Designing a nanobody against a bacterial HicA family toxin

Target, a type II toxin-antitoxin system HicA family toxin: MSKIEKLFGKIKNNPKNVRFEEIEQLLLDIGFEERQARRGSSHYIFYHEKLEKNVVIPKPHKDKHVKPIYIKKALIAIEILERRMD

Starting nanobody, numbered sequentially rather than by an antibody scheme: QVQLVESGGGLVQAGGSLRLSCAASGFGSDFGKMGWYRQAPGKQRELVAAINFFDDTKYADFVEGRFTISRGNAKNTVYLQMNSLSVEDTAVYYCATAGFGGSLSDADYWGQGTQVTVSS

The two are predicted to dock like this:
Amino acid sequence: MSKIEKLFGKIKNNPKNVRFEEIEQLLLDIGFEERQARRGSSHYIFYHEKLEKNVVIPKPHKDKHVKPIYIKKALIAIEILERRMD
Amino acid sequence: QVQLVESGGGLVQAGGSLRLSCAASGFGSDFGKMGWYRQAPGKQRELVAAINFFDDTKYADFVEGRFTISRGNAKNTVYLQMNSLSVEDTAVYYCATAGFGGSLSDADYWGQGTQVTVSS
């Protein structure tokens, strides 16, 4: 299995147990560009030139998991990006 | 450097079947879309079938349910099962790949092609 295939499967199968670094790595591997929303913000913005909307993920405090709603939104964006068959 | 290796072409009688295979190798082989194109003499290269990372598929109208694209298990491999072949299916068949979110019309990598010849 490819690196993206393994990480995507892990995250999709257990979205309640995802660390920021895991979803960050998946998005970067797929080609998103990352920035902080503003200096000192917990919010990170992931941009992809082929998506109309950015993916925003708050980085939780040390050793906490990302809230599942943000993981699910990120997965939806990943699916939209790939499911275009044109 | 990614390389695509096609196999399974050959000579078959009308009504027969062939299974084409394409194996992608090399670093950076995390592909989103893979697909098959064909080119007959005097014609432009045309899409036959495509499959994406999530196993969604797309077929050209001329396939008419006769061909099935599928993805190999843990390998960067794509197959084209071709049934009920007719003389009009005679062409060189090319494998193509595009990265995640990419388009096969601007595919990053192409195979060398494999000849399919259908005799009447």

All structures and outcomes here are computed predictions, not measurements, and real binding may differ.

1. Q: In the binder's CDR3 loop, Gly101 makes backbone hydrogen bonds to target Lys50 and Glu82. What does Gly101→Leu do? A: The mutant ranks worse than the parent sequence, the best design so far. Leucine meets target Ile30, Ile78, Leu81 and Glu82, but the Lys50 bond disappears, as do bonds from binder Asp30 and Asn52. These losses may outweigh the added packing.

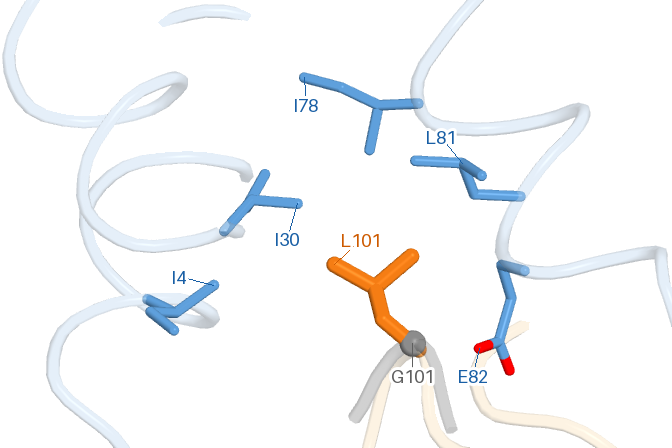
Gly101→Leu near target Ile30, Ile78, Leu81 and Glu82, with the old binder overlaid on the new pose (old residue gray, new orange, target blue). Only one of the repeated predictions is pictured each time, with dashes for its possible hydrogen bonds; the text follows the consensus of the predictions, so the two can differ.

2. Q: Binder Asn52, in CDR2, hydrogen-bonds to the backbone of target Glu82 and rests against Glu82 and Met85. How does Asn52→Arg fare? A: It ranks far worse, and no reliable binding arrangement emerges. Arginine is probably too long for this spot, despite the acidic residue nearby.

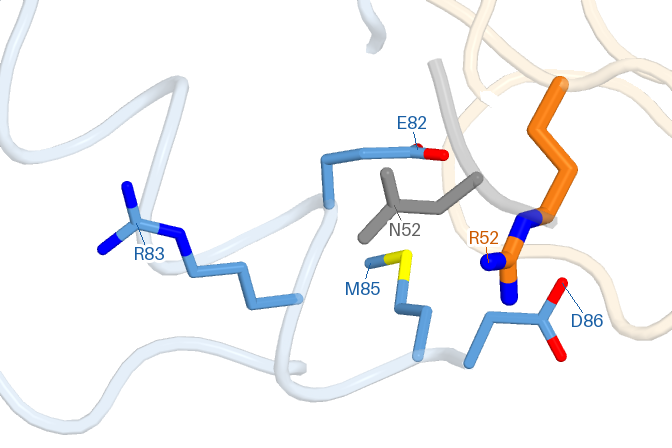
Asn52→Arg beside target Glu82, Arg83, Met85 and Asp86.

3. Q: Next to Asn52, binder Phe53 touches target Glu5, Phe8 and Glu82. What follows from Asn52→Ser with Phe53→Tyr? A: The pair is predicted to boost binding and joins the parent sequence. Serine keeps only the packing against Glu82, while tyrosine gives up Phe8 and hydrogen-bonds to Glu5. Binder Lys33 and Asp56 also gain contacts. The tyrosine hydroxyl or a closer fit around serine could be responsible, but neither edit is tested alone.

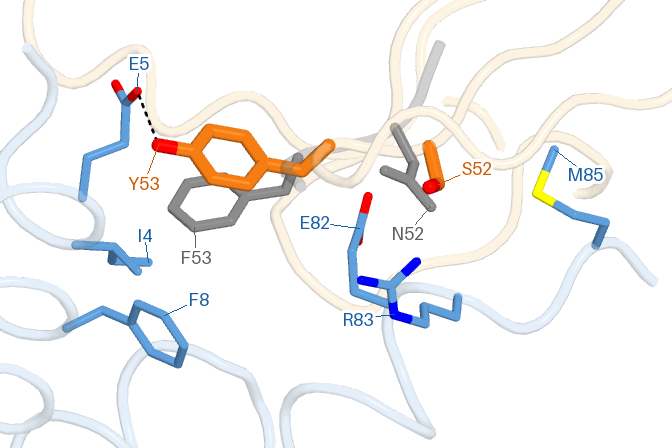
Asn52→Ser and Phe53→Tyr among target Glu5, Phe8, Glu82 and Met85.

4. Q: Lys58, in the binder's CDR2, lies against target Met85 and hydrogen-bonds to its backbone. What is expected of Lys58→Phe? A: The edit is predicted to destabilize the complex. The ring still touches Met85 but cannot donate the hydrogen bond, which likely explains the decline. Binder Asp56 also loses touch with Met85.

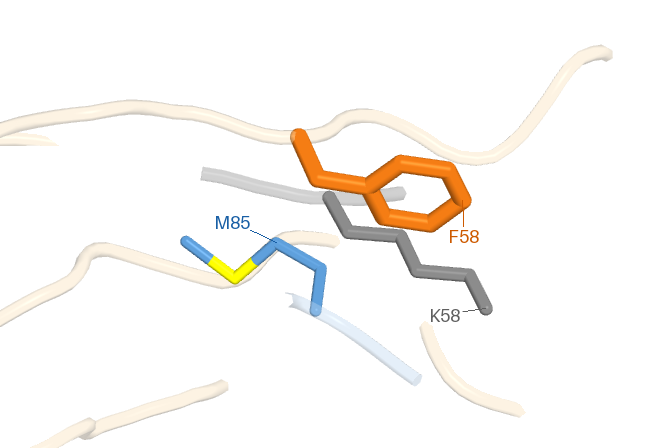
Lys58→Phe next to target Met85.

5. Q: Gly32, in the binder's CDR1, only grazes target Glu82. Where does Gly32→Ile rank? A: Far worse than the parent sequence. Isoleucine hardly engages Glu82 either. Binder Asp30 and Ala50 gain contacts, but Asp56 loses its packing against target Met85, and Lys58 its hydrogen bond there. The branched side chain may shift how the loops sit.

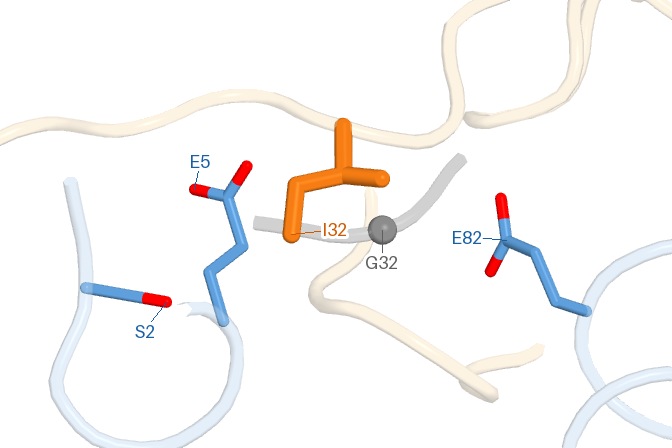
Gly32→Ile with target Ser2, Glu5 and Glu82.

6. Q: Binder Phe54, in CDR2, nestles against target Phe8, Glu79, Glu82 and Arg83. What happens with Phe54→Val? A: It is predicted to diminish binding sharply, and the binder cannot be placed with confidence. Valine is hydrophobic too, but probably lacks the reach and flat face to cover these helical residues.

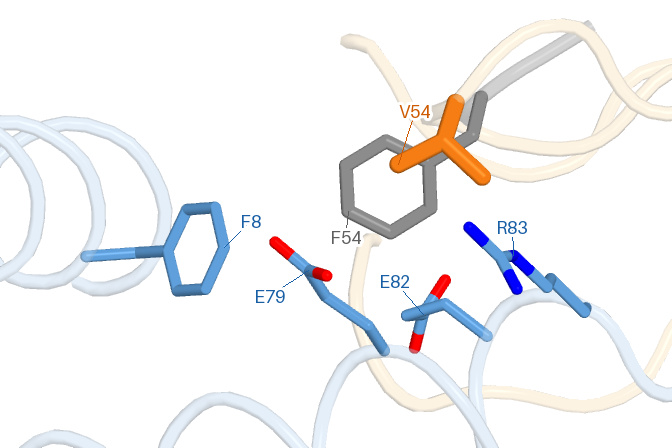
Phe54→Val among target Phe8, Glu79, Glu82 and Arg83.

7. Q: In the binder's CDR1, Asp30 touches and hydrogen-bonds to target Ser2 and Ile4, while Gly32 skims target Glu82. How do Asp30→Tyr and Gly32→Asn perform together? A: The mutant ranks far worse. Tyrosine merely brushes target Met1 and Glu5, asparagine remains marginal, and binder Lys33 and Asp56 lose contact with target Met85. Either the lost aspartate contacts or the replaced glycine could account for this.

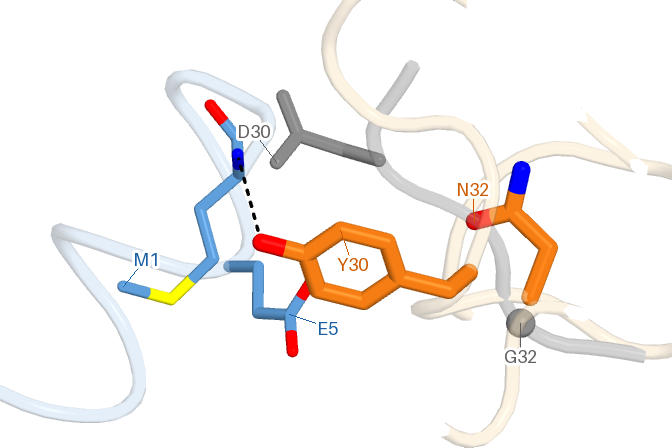
Asp30→Tyr and Gly32→Asn near target Met1 and Glu5, with the old binder overlaid on the new pose.

8. Q: Binder Asp30 still bonds to target Ser2 and the backbone of Ile4. What does Asp30→Phe do? A: It is predicted to stabilize the complex and is carried forward. The ring lies against target Ile4, Glu5 and Phe8, and the backbone of binder Ser29 now bonds to Ser2. Covering this largely hydrophobic helix surface seems worth more than aspartate's bonds. This also casts suspicion on Gly32→Asn in the previous mutant, though tyrosine's hydroxyl could have mattered.

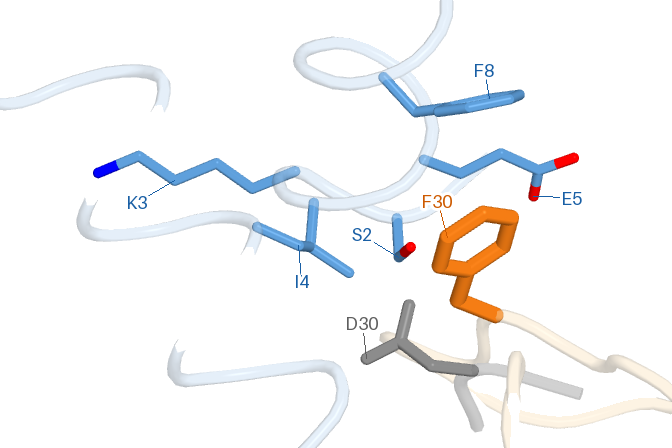
Asp30→Phe beside target Ser2, Ile4, Glu5 and Phe8.

9. Q: Ser105, in the binder's CDR3, has no lasting contact with the target. What comes of Ser105→Arg? A: The mutant ranks about the same, so the parent sequence stays. Arginine only just reaches target Asp86, probably too loosely for the opposite charges to help.

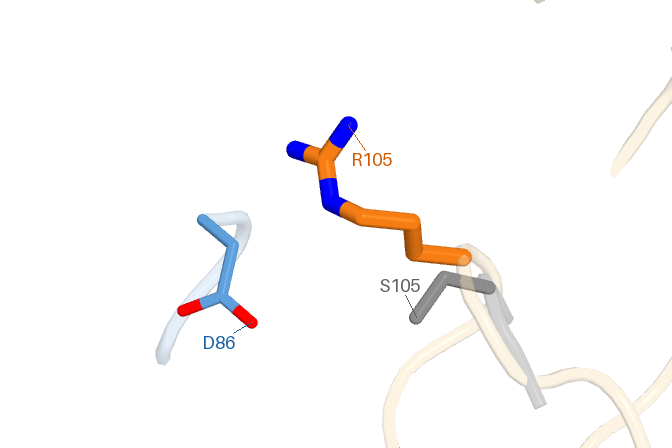
Ser105→Arg near target Asp86.

10. Q: Binder Phe30 covers target Ile4, Glu5 and Phe8, while binder Ser105 makes no consistent contact. How does Phe30→Leu with Ser105→Arg compare? A: It ranks worse. Leucine misses Ile4, and arginine again just brushes target Asp86. Binder Tyr53 gains contact with Phe8 but loses its hydrogen bond to Glu5. Since Ser105→Arg alone is neutral, leucine is the likelier cause.

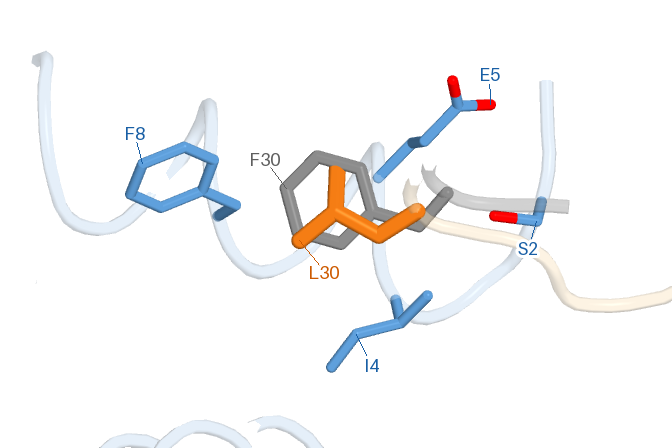
Phe30→Leu with target Ser2, Ile4, Glu5 and Phe8.

11. Q: What if Phe30→Leu alone replaces the binder ring that covers target Ile4, Glu5 and Phe8? A: This is predicted to diminish binding. Leucine reaches the same residues here, yet the bond from binder Tyr53 to Glu5 is again lost. The broader ring may fill the space better and help keep these partners aligned.

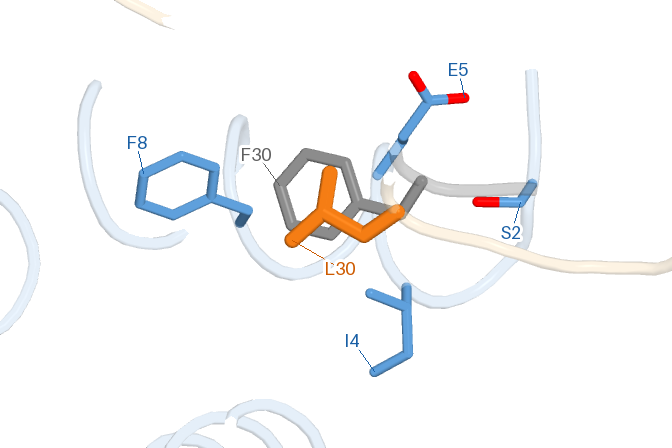
Phe30→Leu near target Ile4, Glu5 and Phe8.

12. Q: Gly99, in the binder's CDR3, scarcely contacts target Glu82. What is the effect of Gly99→Arg? A: Predicted binding is essentially unchanged, and the edit is not kept. Arginine makes only glancing contact with target Asp29, apparently without a stable salt bridge.

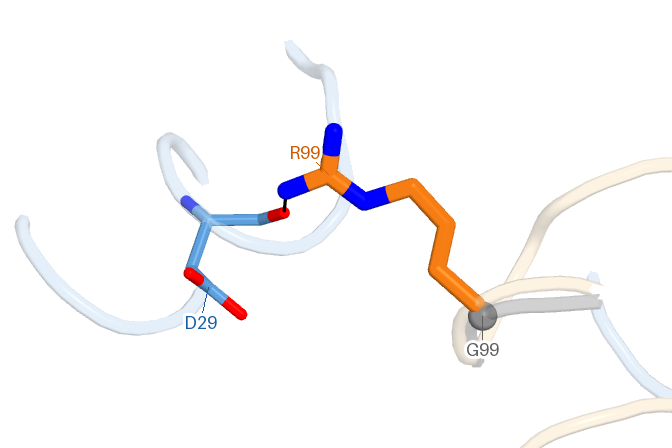
Gly99→Arg near target Asp29.

13. Q: Binder Ser52 and Tyr53 both rest against target Glu82, and Tyr53 hydrogen-bonds to target Glu5 and Glu82. What do Ser52→Met and Tyr53→Phe bring? A: They are predicted to destabilize the complex greatly, leaving no dependable pose. Phenylalanine lacks the hydroxyl for Glu5, but the starting design accommodates it, so crowding by methionine is the stronger suspect.

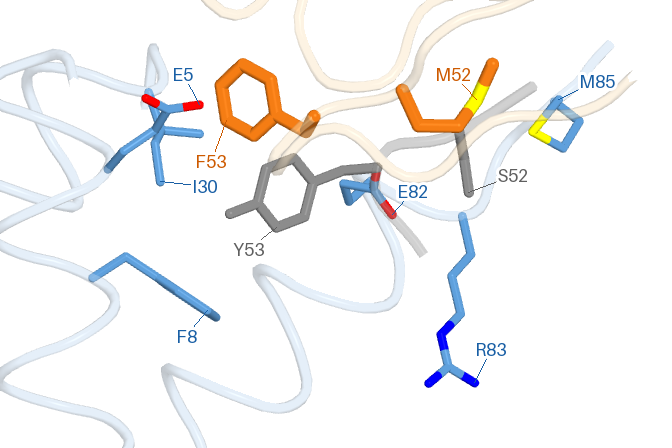
Ser52→Met and Tyr53→Phe among target Glu5, Phe8, Glu82 and Met85.

14. Q: Binder Gly28, in CDR1, lightly touches target Ser2, and binder Ser52 sits against target Glu82. How does Gly28→Asn with Ser52→His rank? A: Far worse, with the binder's placement uncertain. Histidine may be too bulky at position 52, although a cost from replacing Gly28 cannot be excluded.

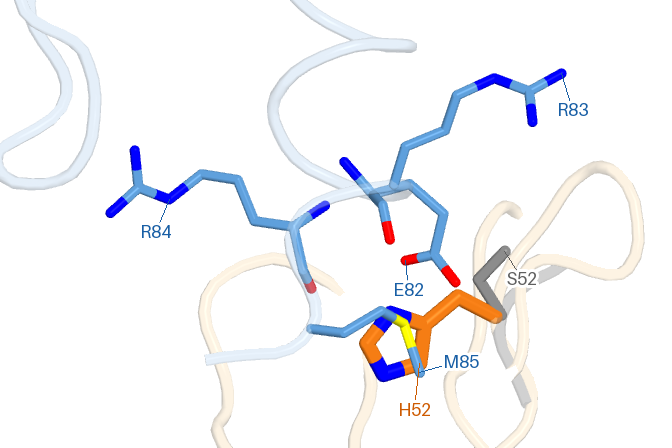
Ser52→His overlaid on the earlier pose, beside target Glu82, Arg83, Arg84 and Met85.

15. Q: Neither Asp55 in the binder's CDR2 nor Leu104 in its CDR3 steadily touches the target. What results from Asp55→Gly with Leu104→Ile? A: The ranking holds about level, and the parent sequence is retained. The new residues do not engage the target either, which likely explains the lack of effect.

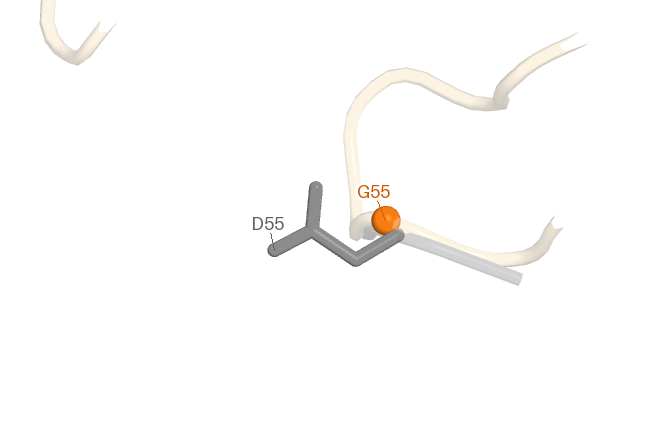
Asp55→Gly, with no target residue close enough to draw.

16. Q: Binder Ser52 and Tyr53 contact target Glu82, with Tyr53 also bonding to target Glu5. What is expected from Ser52→His with Tyr53→Asn? A: The pair is predicted to diminish binding severely, and no trustworthy pose is found. Histidine may crowd the interface, while asparagine may be too short to replace tyrosine. Their effects cannot be separated.

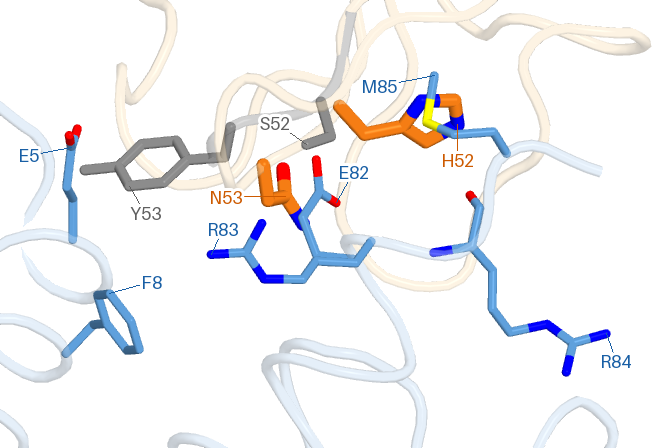
Ser52→His and Tyr53→Asn overlaid on the earlier pose, near target Glu5, Phe8, Glu82 and Met85.

The best design is mutant 8, carrying Asp30→Phe, Asn52→Ser and Phe53→Tyr. It ranks far better than the start, and its interface is predicted with confidence.

Final sequence: QVQLVESGGGLVQAGGSLRLSCAASGFGSFFGKMGWYRQAPGKQRELVAAISYFDDTKYADFVEGRFTISRGNAKNTVYLQMNSLSVEDTAVYYCATAGFGGSLSDADYWGQGTQVTVSS

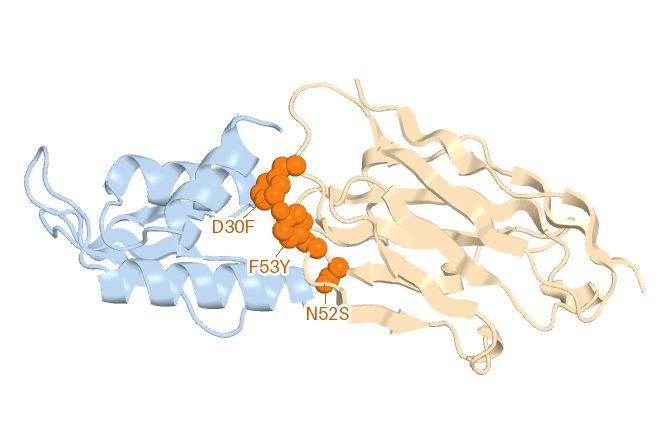
The final complex, with the target pale blue, the binder pale orange and the side chains that differ from the start as orange spheres.

The predictions favor a binder that covers the target's helices with aromatic rings and surrounds target Glu82. At binder position 30, phenylalanine suits target Ile4, Glu5 and Phe8 better than aspartate or leucine. At position 54, it suits target Glu79, Glu82 and Arg83 far better than valine. Binder Phe100, never edited, covers target Phe8, Ile30, Ile78 and Glu82.

The favored polar contacts come from a small serine at binder position 52 paired with Tyr53, which bonds to target Glu5, and from binder Lys58, which bonds to the backbone of target Met85. Binder Lys33 and Asp56 form modelled salt bridges to target Glu82 and Arg83 respectively, though no mutant tests them.

The predictions argue against bulky residues at binder position 52 and against large hydrophobic replacements for binder Gly32, Lys58 or Gly101. Arginines that only skim acidic residues at the edge of the interface bring no expected gain.